The target is an EthD domain-containing protein from Halobacteria.

Target sequence: MRELTVAFEKRDDLTTAELRDYYHETHAPLVSELPNLVGYEVTFPADPDQSPYDGVARLRFPDADAMSEAMATEVATEMQADATAFADTETMVQVVGETTDLLE

Starting nanobody, numbered sequentially along the chain: QVQLAESGGGLVQAGGSLRLSCAASGRTLLALVMGWFRQAPGKERDFVAGINVMVNIPYYADSVKGRFTITRDNYKNTLYLQMDSLKPEDTAVYYCKGVYVDPETRELPDVWGQGTLVTVSS

A model of the two together, with the target as the first chain:
Amino acid sequence: MRELTVAFEKRDDLTTAELRDYYHETHAPLVSELPNLVGYEVTFPADPDQSPYDGVARLRFPDADAMSEAMATEVATEMQADATAFADTETMVQVVGETTDLLE
Amino acid sequence: QVQLAESGGGLVQAGGSLRLSCAASGRTLLALVMGWFRQAPGKERDFVAGINVMVNIPYYADSVKGRFTITRDNYKNTLYLQMDSLKPEDTAVYYCKGVYVDPETRELPDVWGQGTLVTVSS
């Protein structure tokens, strides 16, 4: 499994509620259009005031070629552009790698 | 406005190599995708290689896989295309393209360079 994990801070001009509404209503449906996507999850902090990030998204693909194909699409471009509507793109961090399930 | 300037084109023998560069200048916009396209005489402009900037994932047209390598230098704001094992069929004008977003206006300008000629002789 190849995974893109992204941690983001919200824009300063949004509330936590506005971020979560936008993410669920607009951003997530757009990301869900990516080809080859086999998993898609977001974690919002239980206590936003004590968290360094306002959200962590995880996108999973069957393998590296499947992820590369998806990231070559116009949908991928649109979803990345859409991030500017809710996230501080200067402070976003991402990890691309292989996900290992460590529980038996 | 972002401006793109290609360089590194020229005449090369079949089997040879060239490295193209694309320097971005102008307004600071967030780059989303960068890539190379080519147009051979009498043909449409065709995709060659692209890179998703956020995740730094390259992708290639089948005709160039294994021979061409796209890379990006974040610090110099420069896109490269290393072209190895060149064939006469690779003869074309090569164009750099960037897809950007203006974080303040949310506009998504596409930006093209002026092109650089690559000629591969038999």

Every structure and binding change described here is a computational prediction, not an observation.

Would you rate Leu32Phe + Val101Phe as positive, negative or null for affinity? The binder's Leu32, in CDR1, rests against the target's helical Thr77, Gln80 and Ala81, and Val101, in CDR3, also touches Ala81. Negative, most likely. Phe101 reaches the target's Thr84, but Phe32 loses Thr77. Aromatic rings may be too bulky here, though neither substitution can be blamed alone. The starting design remains the baseline.

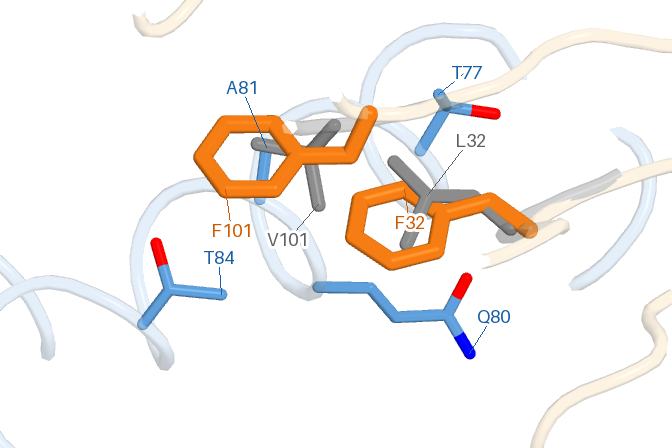
Leu32Phe + Val101Phe beside target Thr77, Gln80, Ala81 and Thr84, with old side chains gray, new ones orange and target residues blue. Only one of the repeated predictions is pictured each time, with dashes for its possible hydrogen bonds; some don't hold up in repeat predictions, and the text doesn't count them.

How would you characterise the binding outcome of Arg106Met? This CDR3 arginine lies against the target's Ala85, close to the like charge of the target's Arg11. Impaired binding is predicted. Methionine removes the charge but only grazes Thr84, and the binder's Val101 slips off Ala81. Any relief from repulsion seems too small to pay for the altered fit.

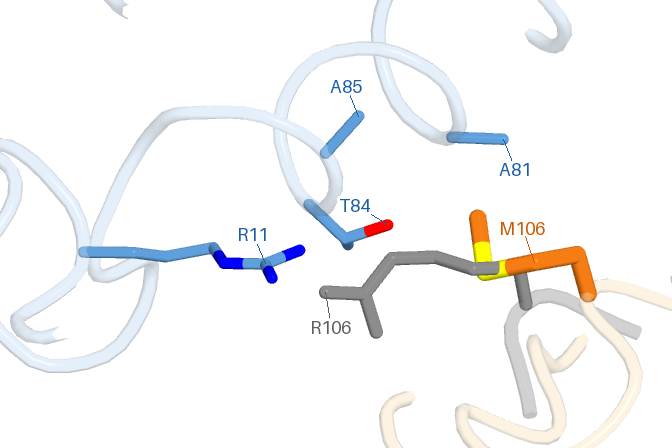
Arg106Met with target Arg11, Ala81, Thr84 and Ala85.

Does Arg106Leu, replacing the same contact with the target's Ala85, cost us anything in binding? Yes, some is predicted to be lost. Leucine settles against Thr84, yet the binder's Val101 again loses Ala81. A purely hydrophobic replacement appears insufficient here, and the baseline keeps its arginine.

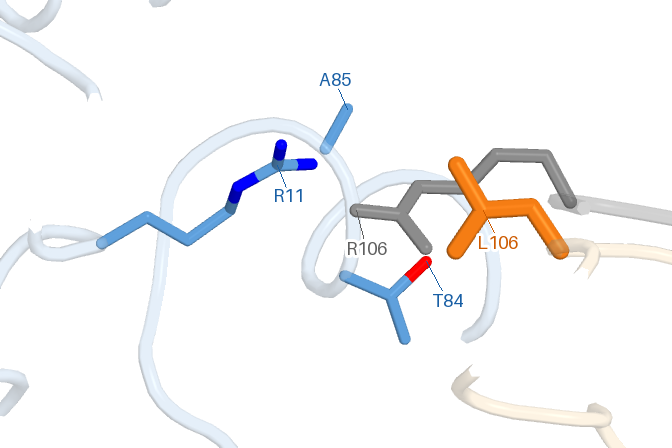
Arg106Leu with target Arg11, Thr84 and Ala85.

Is Met54Asn + Arg106Lys positive, negative or null? Met54, in CDR2, touches the target's Gln80 and hydrogen-bonds through its backbone to Gln94 on a strand, while Arg106 meets Ala85. Strongly negative, the model says. The binder can no longer be placed reliably, so there are no new contacts to read. Losing methionine's long nonpolar side chain may matter, but the lysine could also be responsible.

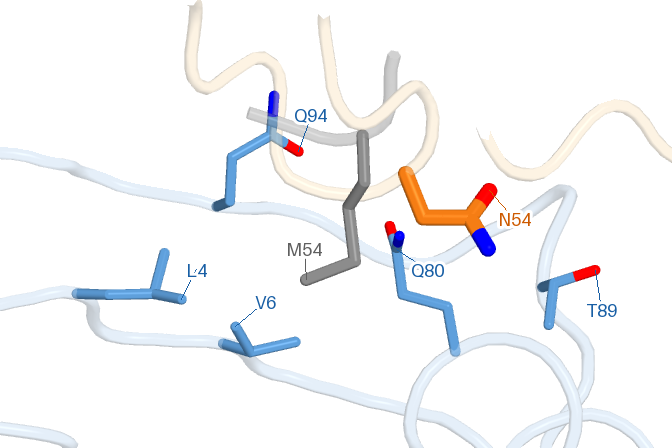
Met54Asn with target Leu4, Val6, Gln80, Thr89 and Gln94.

What becomes of binding with Asn52Tyr + Arg106Ile? Asn52, in CDR2, sits against the target's Met71 and hydrogen-bonds to its backbone and to Gln80; Arg106 still touches Ala85. Predicted binding is severely impaired, and no trustworthy arrangement emerges. A tyrosine ring could hardly reproduce the small amide's bonding geometry, although this round cannot separate its effect from the isoleucine's.

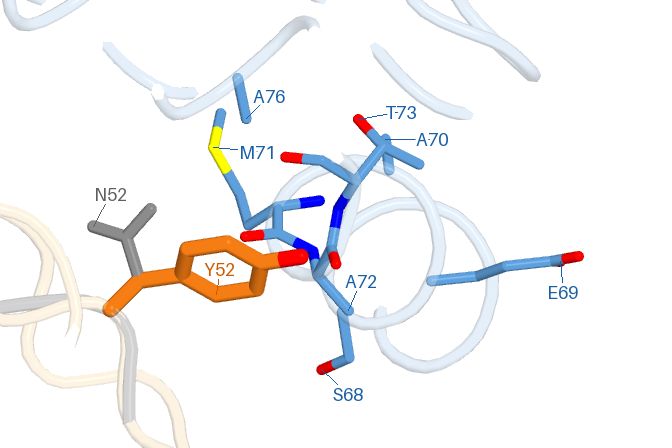
Asn52Tyr, laid onto the earlier design's pose, with target Ser68, Met71, Ala72 and Thr73.

Is there a price for Leu32His + Ile57Trp? Leu32 covers the target's Thr77, Gln80 and Ala81, and Ile57, in CDR2, leans on the helix at Met67 and Ser68. Yes, a heavy one in predicted binding, with the binder's placement left uncertain. Both positions trade an aliphatic side chain for a ring, and either might disturb the fit. None of these pairs enters the baseline.

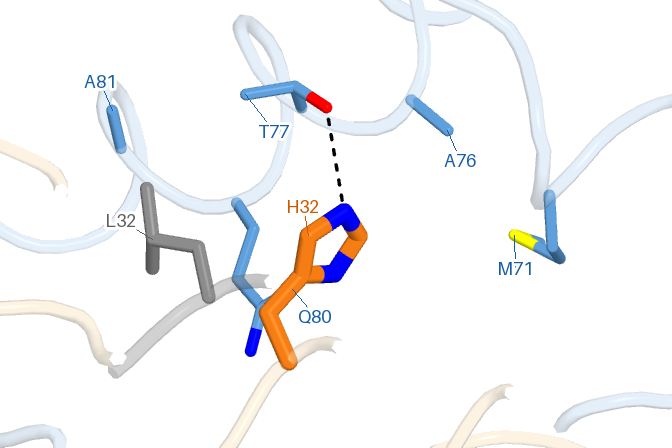
Leu32His with target Met71, Ala76, Thr77, Gln80 and Ala81.

How would you rate Val101Ala, which shortens the side chain touching the target's Ala81? Null, most likely. Alanine still reaches Ala81, suggesting that valine's extra methyl groups add little. With no clear gain, the baseline keeps valine.

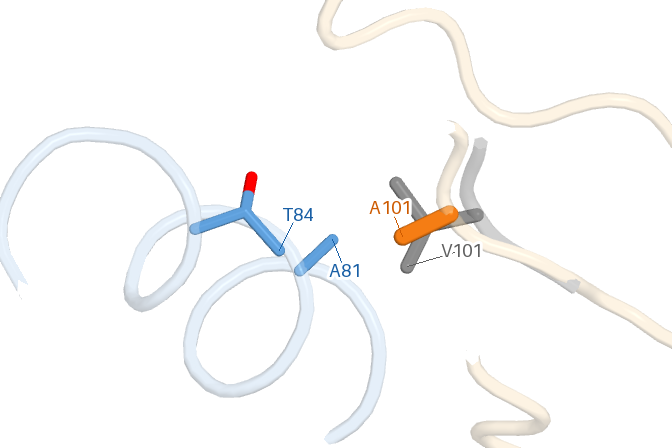
Val101Ala with target Ala81 and Thr84.

What is the binding outcome of Val33Lys? This CDR1 valine rests against the target's Thr77. Improved binding is predicted. Lysine keeps that contact and adds a hydrogen bond to Thr77, while the binder's Ile57 picks up Met71. The likely advantage is a chain that can lie along the threonine and also offer it a polar partner. Lys33 joins the baseline.

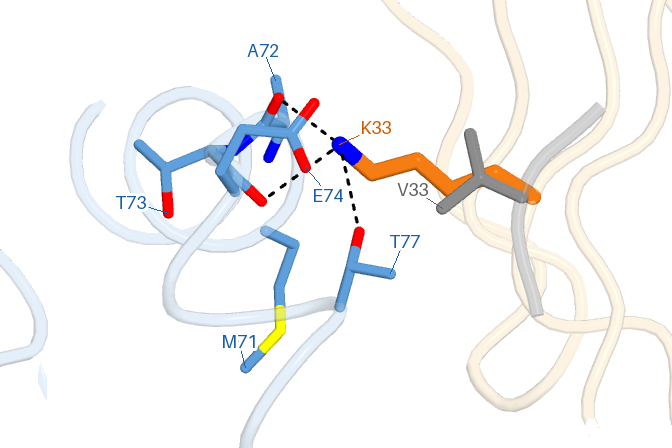
Val33Lys with target Met71, Ala72, Thr73, Glu74 and Thr77.

Does Pro103Val cost us anything? The proline, in CDR3, only brushes the target's Thr84. No, predicted binding holds about level. Valine skims Thr84 and Thr89, contacts probably too light to matter, and the proline stays.

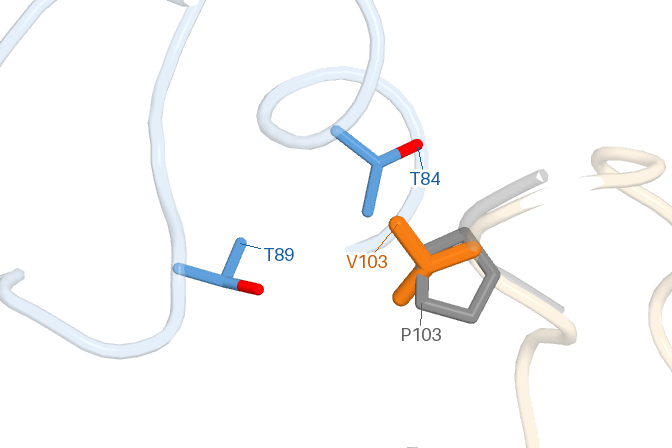
Pro103Val with target Thr84 and Thr89.

Would you call Lys33Arg + Asn56Gly positive, negative or null? Lys33 touches and hydrogen-bonds to the target's Thr77, while Asn56, in CDR2, has no lasting contact with the target. Negative, by the prediction. Arginine keeps Thr77 and adds hydrogen bonds to the backbone of Ala72 and Thr73, and glycine makes no steady contact, so the contacts do not explain the loss. Glycine might loosen the loop, but either substitution could be at fault, and neither is kept.

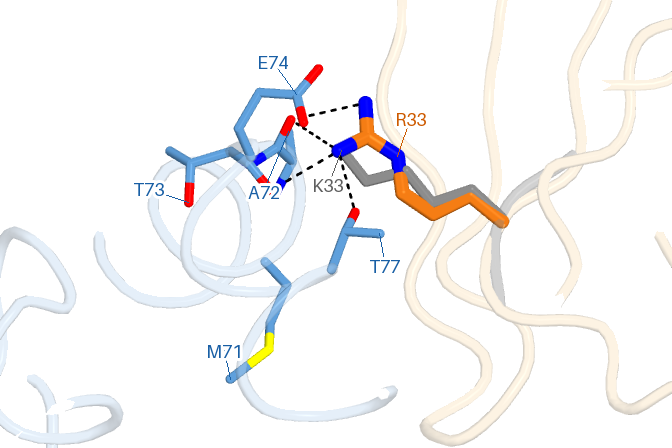
Lys33Arg with target Met71, Ala72, Thr73, Glu74 and Thr77.

How would you characterise Pro58Thr, at a CDR2 residue that just grazes the target's Ser68? Binding is predicted to improve. Threonine itself makes no steady contact, but its neighbour Tyr59 now lies against Ser68 and hydrogen-bonds to the backbone of Ser68 and Ala72. Removing proline's constraint plausibly lets the tyrosine seat better on the helix. Thr58 is carried forward with Lys33.

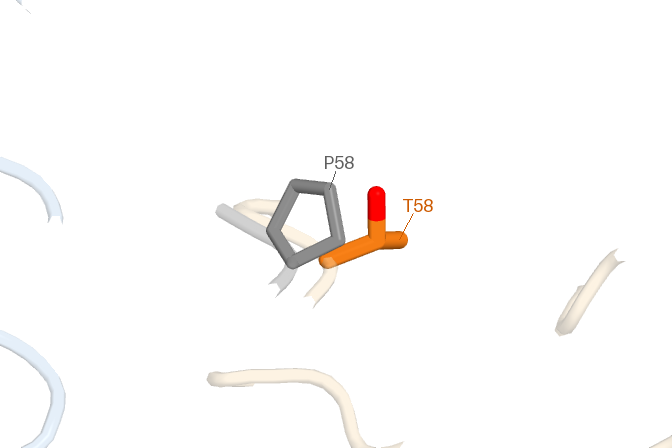
Pro58Thr, with no target residue close enough to be drawn.

Does Pro103Val cost anything on this new baseline, where the proline still brushes the target's Thr84? No, computed binding is about the same. Valine touches Thr84 just as faintly, so the position seems indifferent to this exchange. Proline is retained.

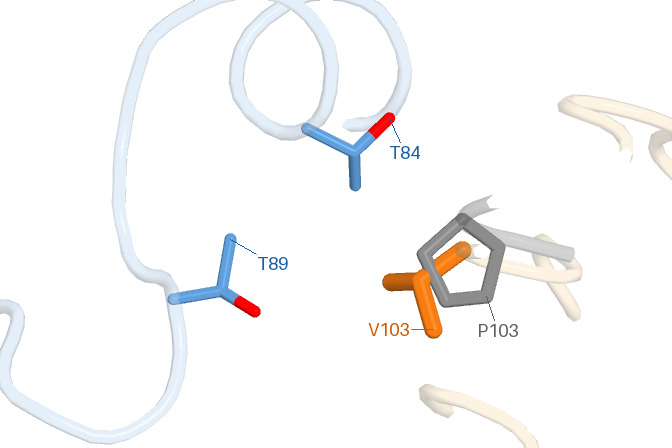
Pro103Val with target Thr84 and Thr89.

Is Tyr59Arg positive, negative or null for affinity? This CDR2 tyrosine lies against the target's Ser68 and Ala72 and hydrogen-bonds to the backbone of both. Strongly negative, most likely. Arginine keeps only a contact with Ala72, and the binder's Lys33 gaining one there does not compensate. A flexible charged chain apparently cannot replace a ring that holds a hydroxyl in position.

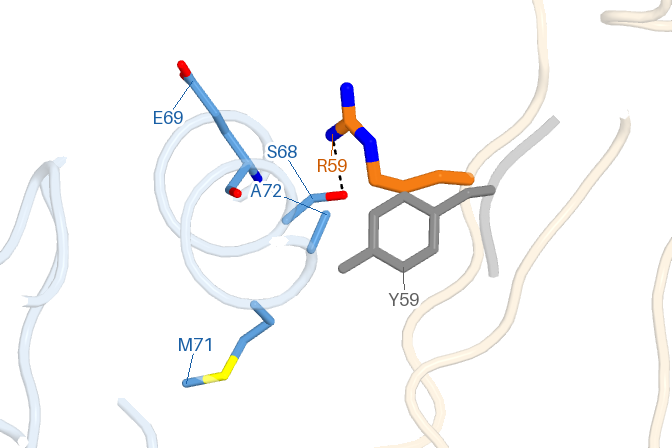
Tyr59Arg with target Ser68, Glu69, Met71 and Ala72.

What, then, is the outcome of Tyr59His, which puts a smaller ring at the same contact with the target's Ser68 and Ala72? Severely impaired binding is predicted. Histidine touches Ala72 but makes none of tyrosine's hydrogen bonds. The binder's Lys33 gains a salt bridge with the target's Glu74 while losing the backbone bonds to Ala72 and Thr73 that it makes in the current baseline. Tyrosine's reach and hydroxyl probably both matter, and it stays.

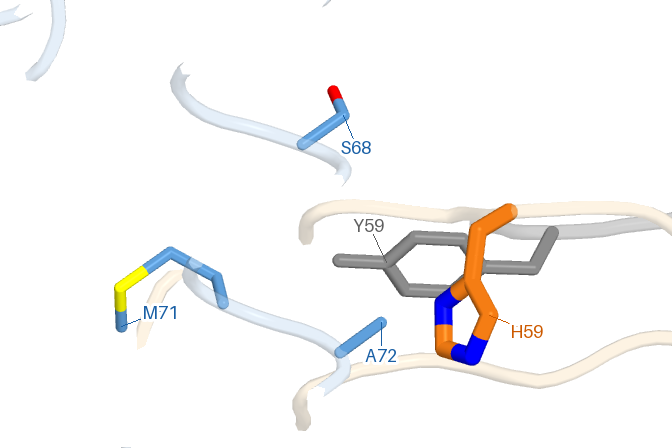
Tyr59His with target Ser68, Met71 and Ala72.

Do we give up binding with Asn52Gly + Arg106Tyr? Asn52 hydrogen-bonds to the target's Met71 backbone and Gln80, and Arg106 rests on Ala85. Yes, a great deal is predicted to go, and the model finds no dependable way to seat the binder. Glycine has no side chain to make those bonds. Both rounds that replace Asn52 go badly, which suggests it matters, but both also change position 106. The baseline stands.

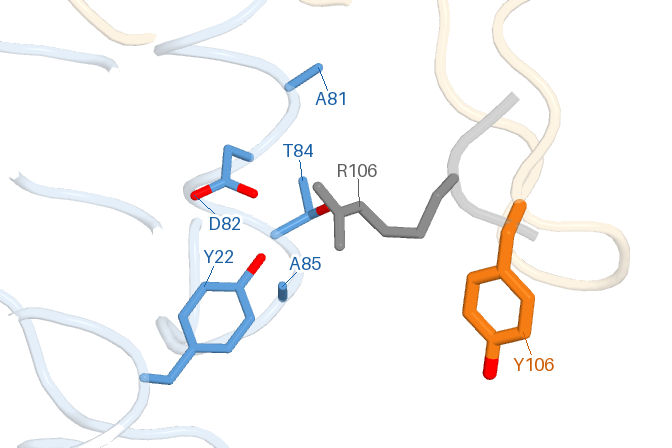
Arg106Tyr with target Tyr22, Ala81, Asp82, Thr84 and Ala85.

Where would you place Asn56Ser, at a residue with no steady hold on the target: positive, negative or null? Null, most likely. Serine makes no lasting contact either, and the binder's Val101 loses a contact with Thr84 at no evident cost. Either small polar residue seems acceptable, and asparagine remains.

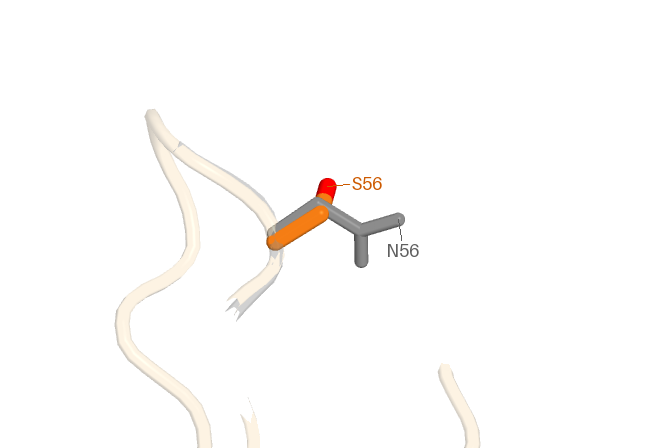
Asn56Ser, with no target residue close enough to be drawn.

How would you characterise Arg106Thr + Pro109Val? Arg106 touches the target's Ala85, while Pro109, also in CDR3, has no persistent contact. Improved binding is predicted. Thr106 hydrogen-bonds to the target's Thr84, Val109 makes no steady contact, and the binder's Leu108 now reaches Thr77. Threonine may supply a polar partner that methionine and leucine could not, and losing the proline may let the loop adjust, but the credit cannot be divided. Both substitutions enter the baseline.

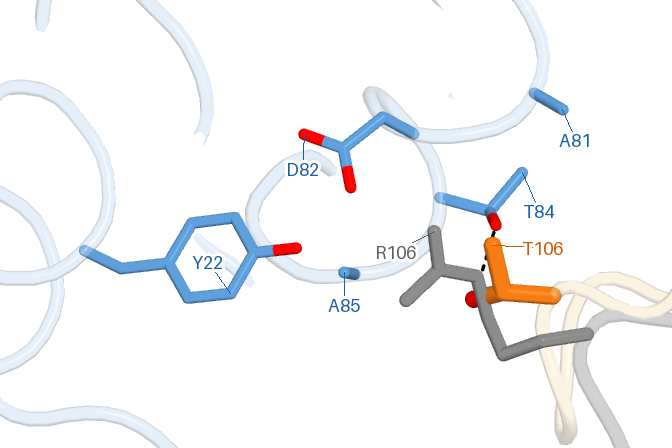
Arg106Thr with target Tyr22, Ala81, Asp82, Thr84 and Ala85.

The best design overall carries Val33Lys + Pro58Thr + Arg106Thr + Pro109Val. Its predicted binding is far better than that of the starting nanobody, and its interface is modelled with confidence.

Final sequence: QVQLAESGGGLVQAGGSLRLSCAASGRTLLALKMGWFRQAPGKERDFVAGINVMVNITYYADSVKGRFTITRDNYKNTLYLQMDSLKPEDTAVYYCKGVYVDPETTELVDVWGQGTLVTVSS

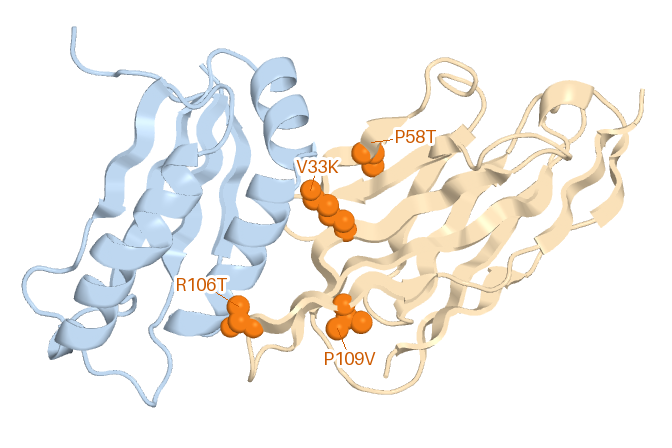
The whole final complex, with the target pale blue, the binder pale orange and the side chains that differ from the start as orange spheres.

So what does this target want? The predictions favor hydrogen bonds to its helical surface, supported by nonpolar side chains of moderate size. The clearest preference is tyrosine at binder position 59, bonding to the backbone of target Ser68 and Ala72, with threonine rather than proline just before it. They also favor lysine at 33, bonding to target Thr77 and the backbone of Ala72 and Thr73. With less certainty, they favor asparagine at 52 for the target's Met71 and Gln80, and threonine at 106 for its Thr84, accompanied by valine at 109.

Around these, the binder's Leu32, Met54, Val101 and Leu108 cover the target's helix from Thr77 to Thr84, Val55 and Ile57 meet Leu4, Met67, Ser68 and Met71, and Leu30 touches Thr89. The model tolerates alanine at 101, valine at 103 and serine at 56. It disfavors arginine or histidine at 59 and methionine or leucine at 106. On the weaker evidence of paired substitutions, it also argues against rings at 32, 57 and 101, and against replacing Asn52 or Met54.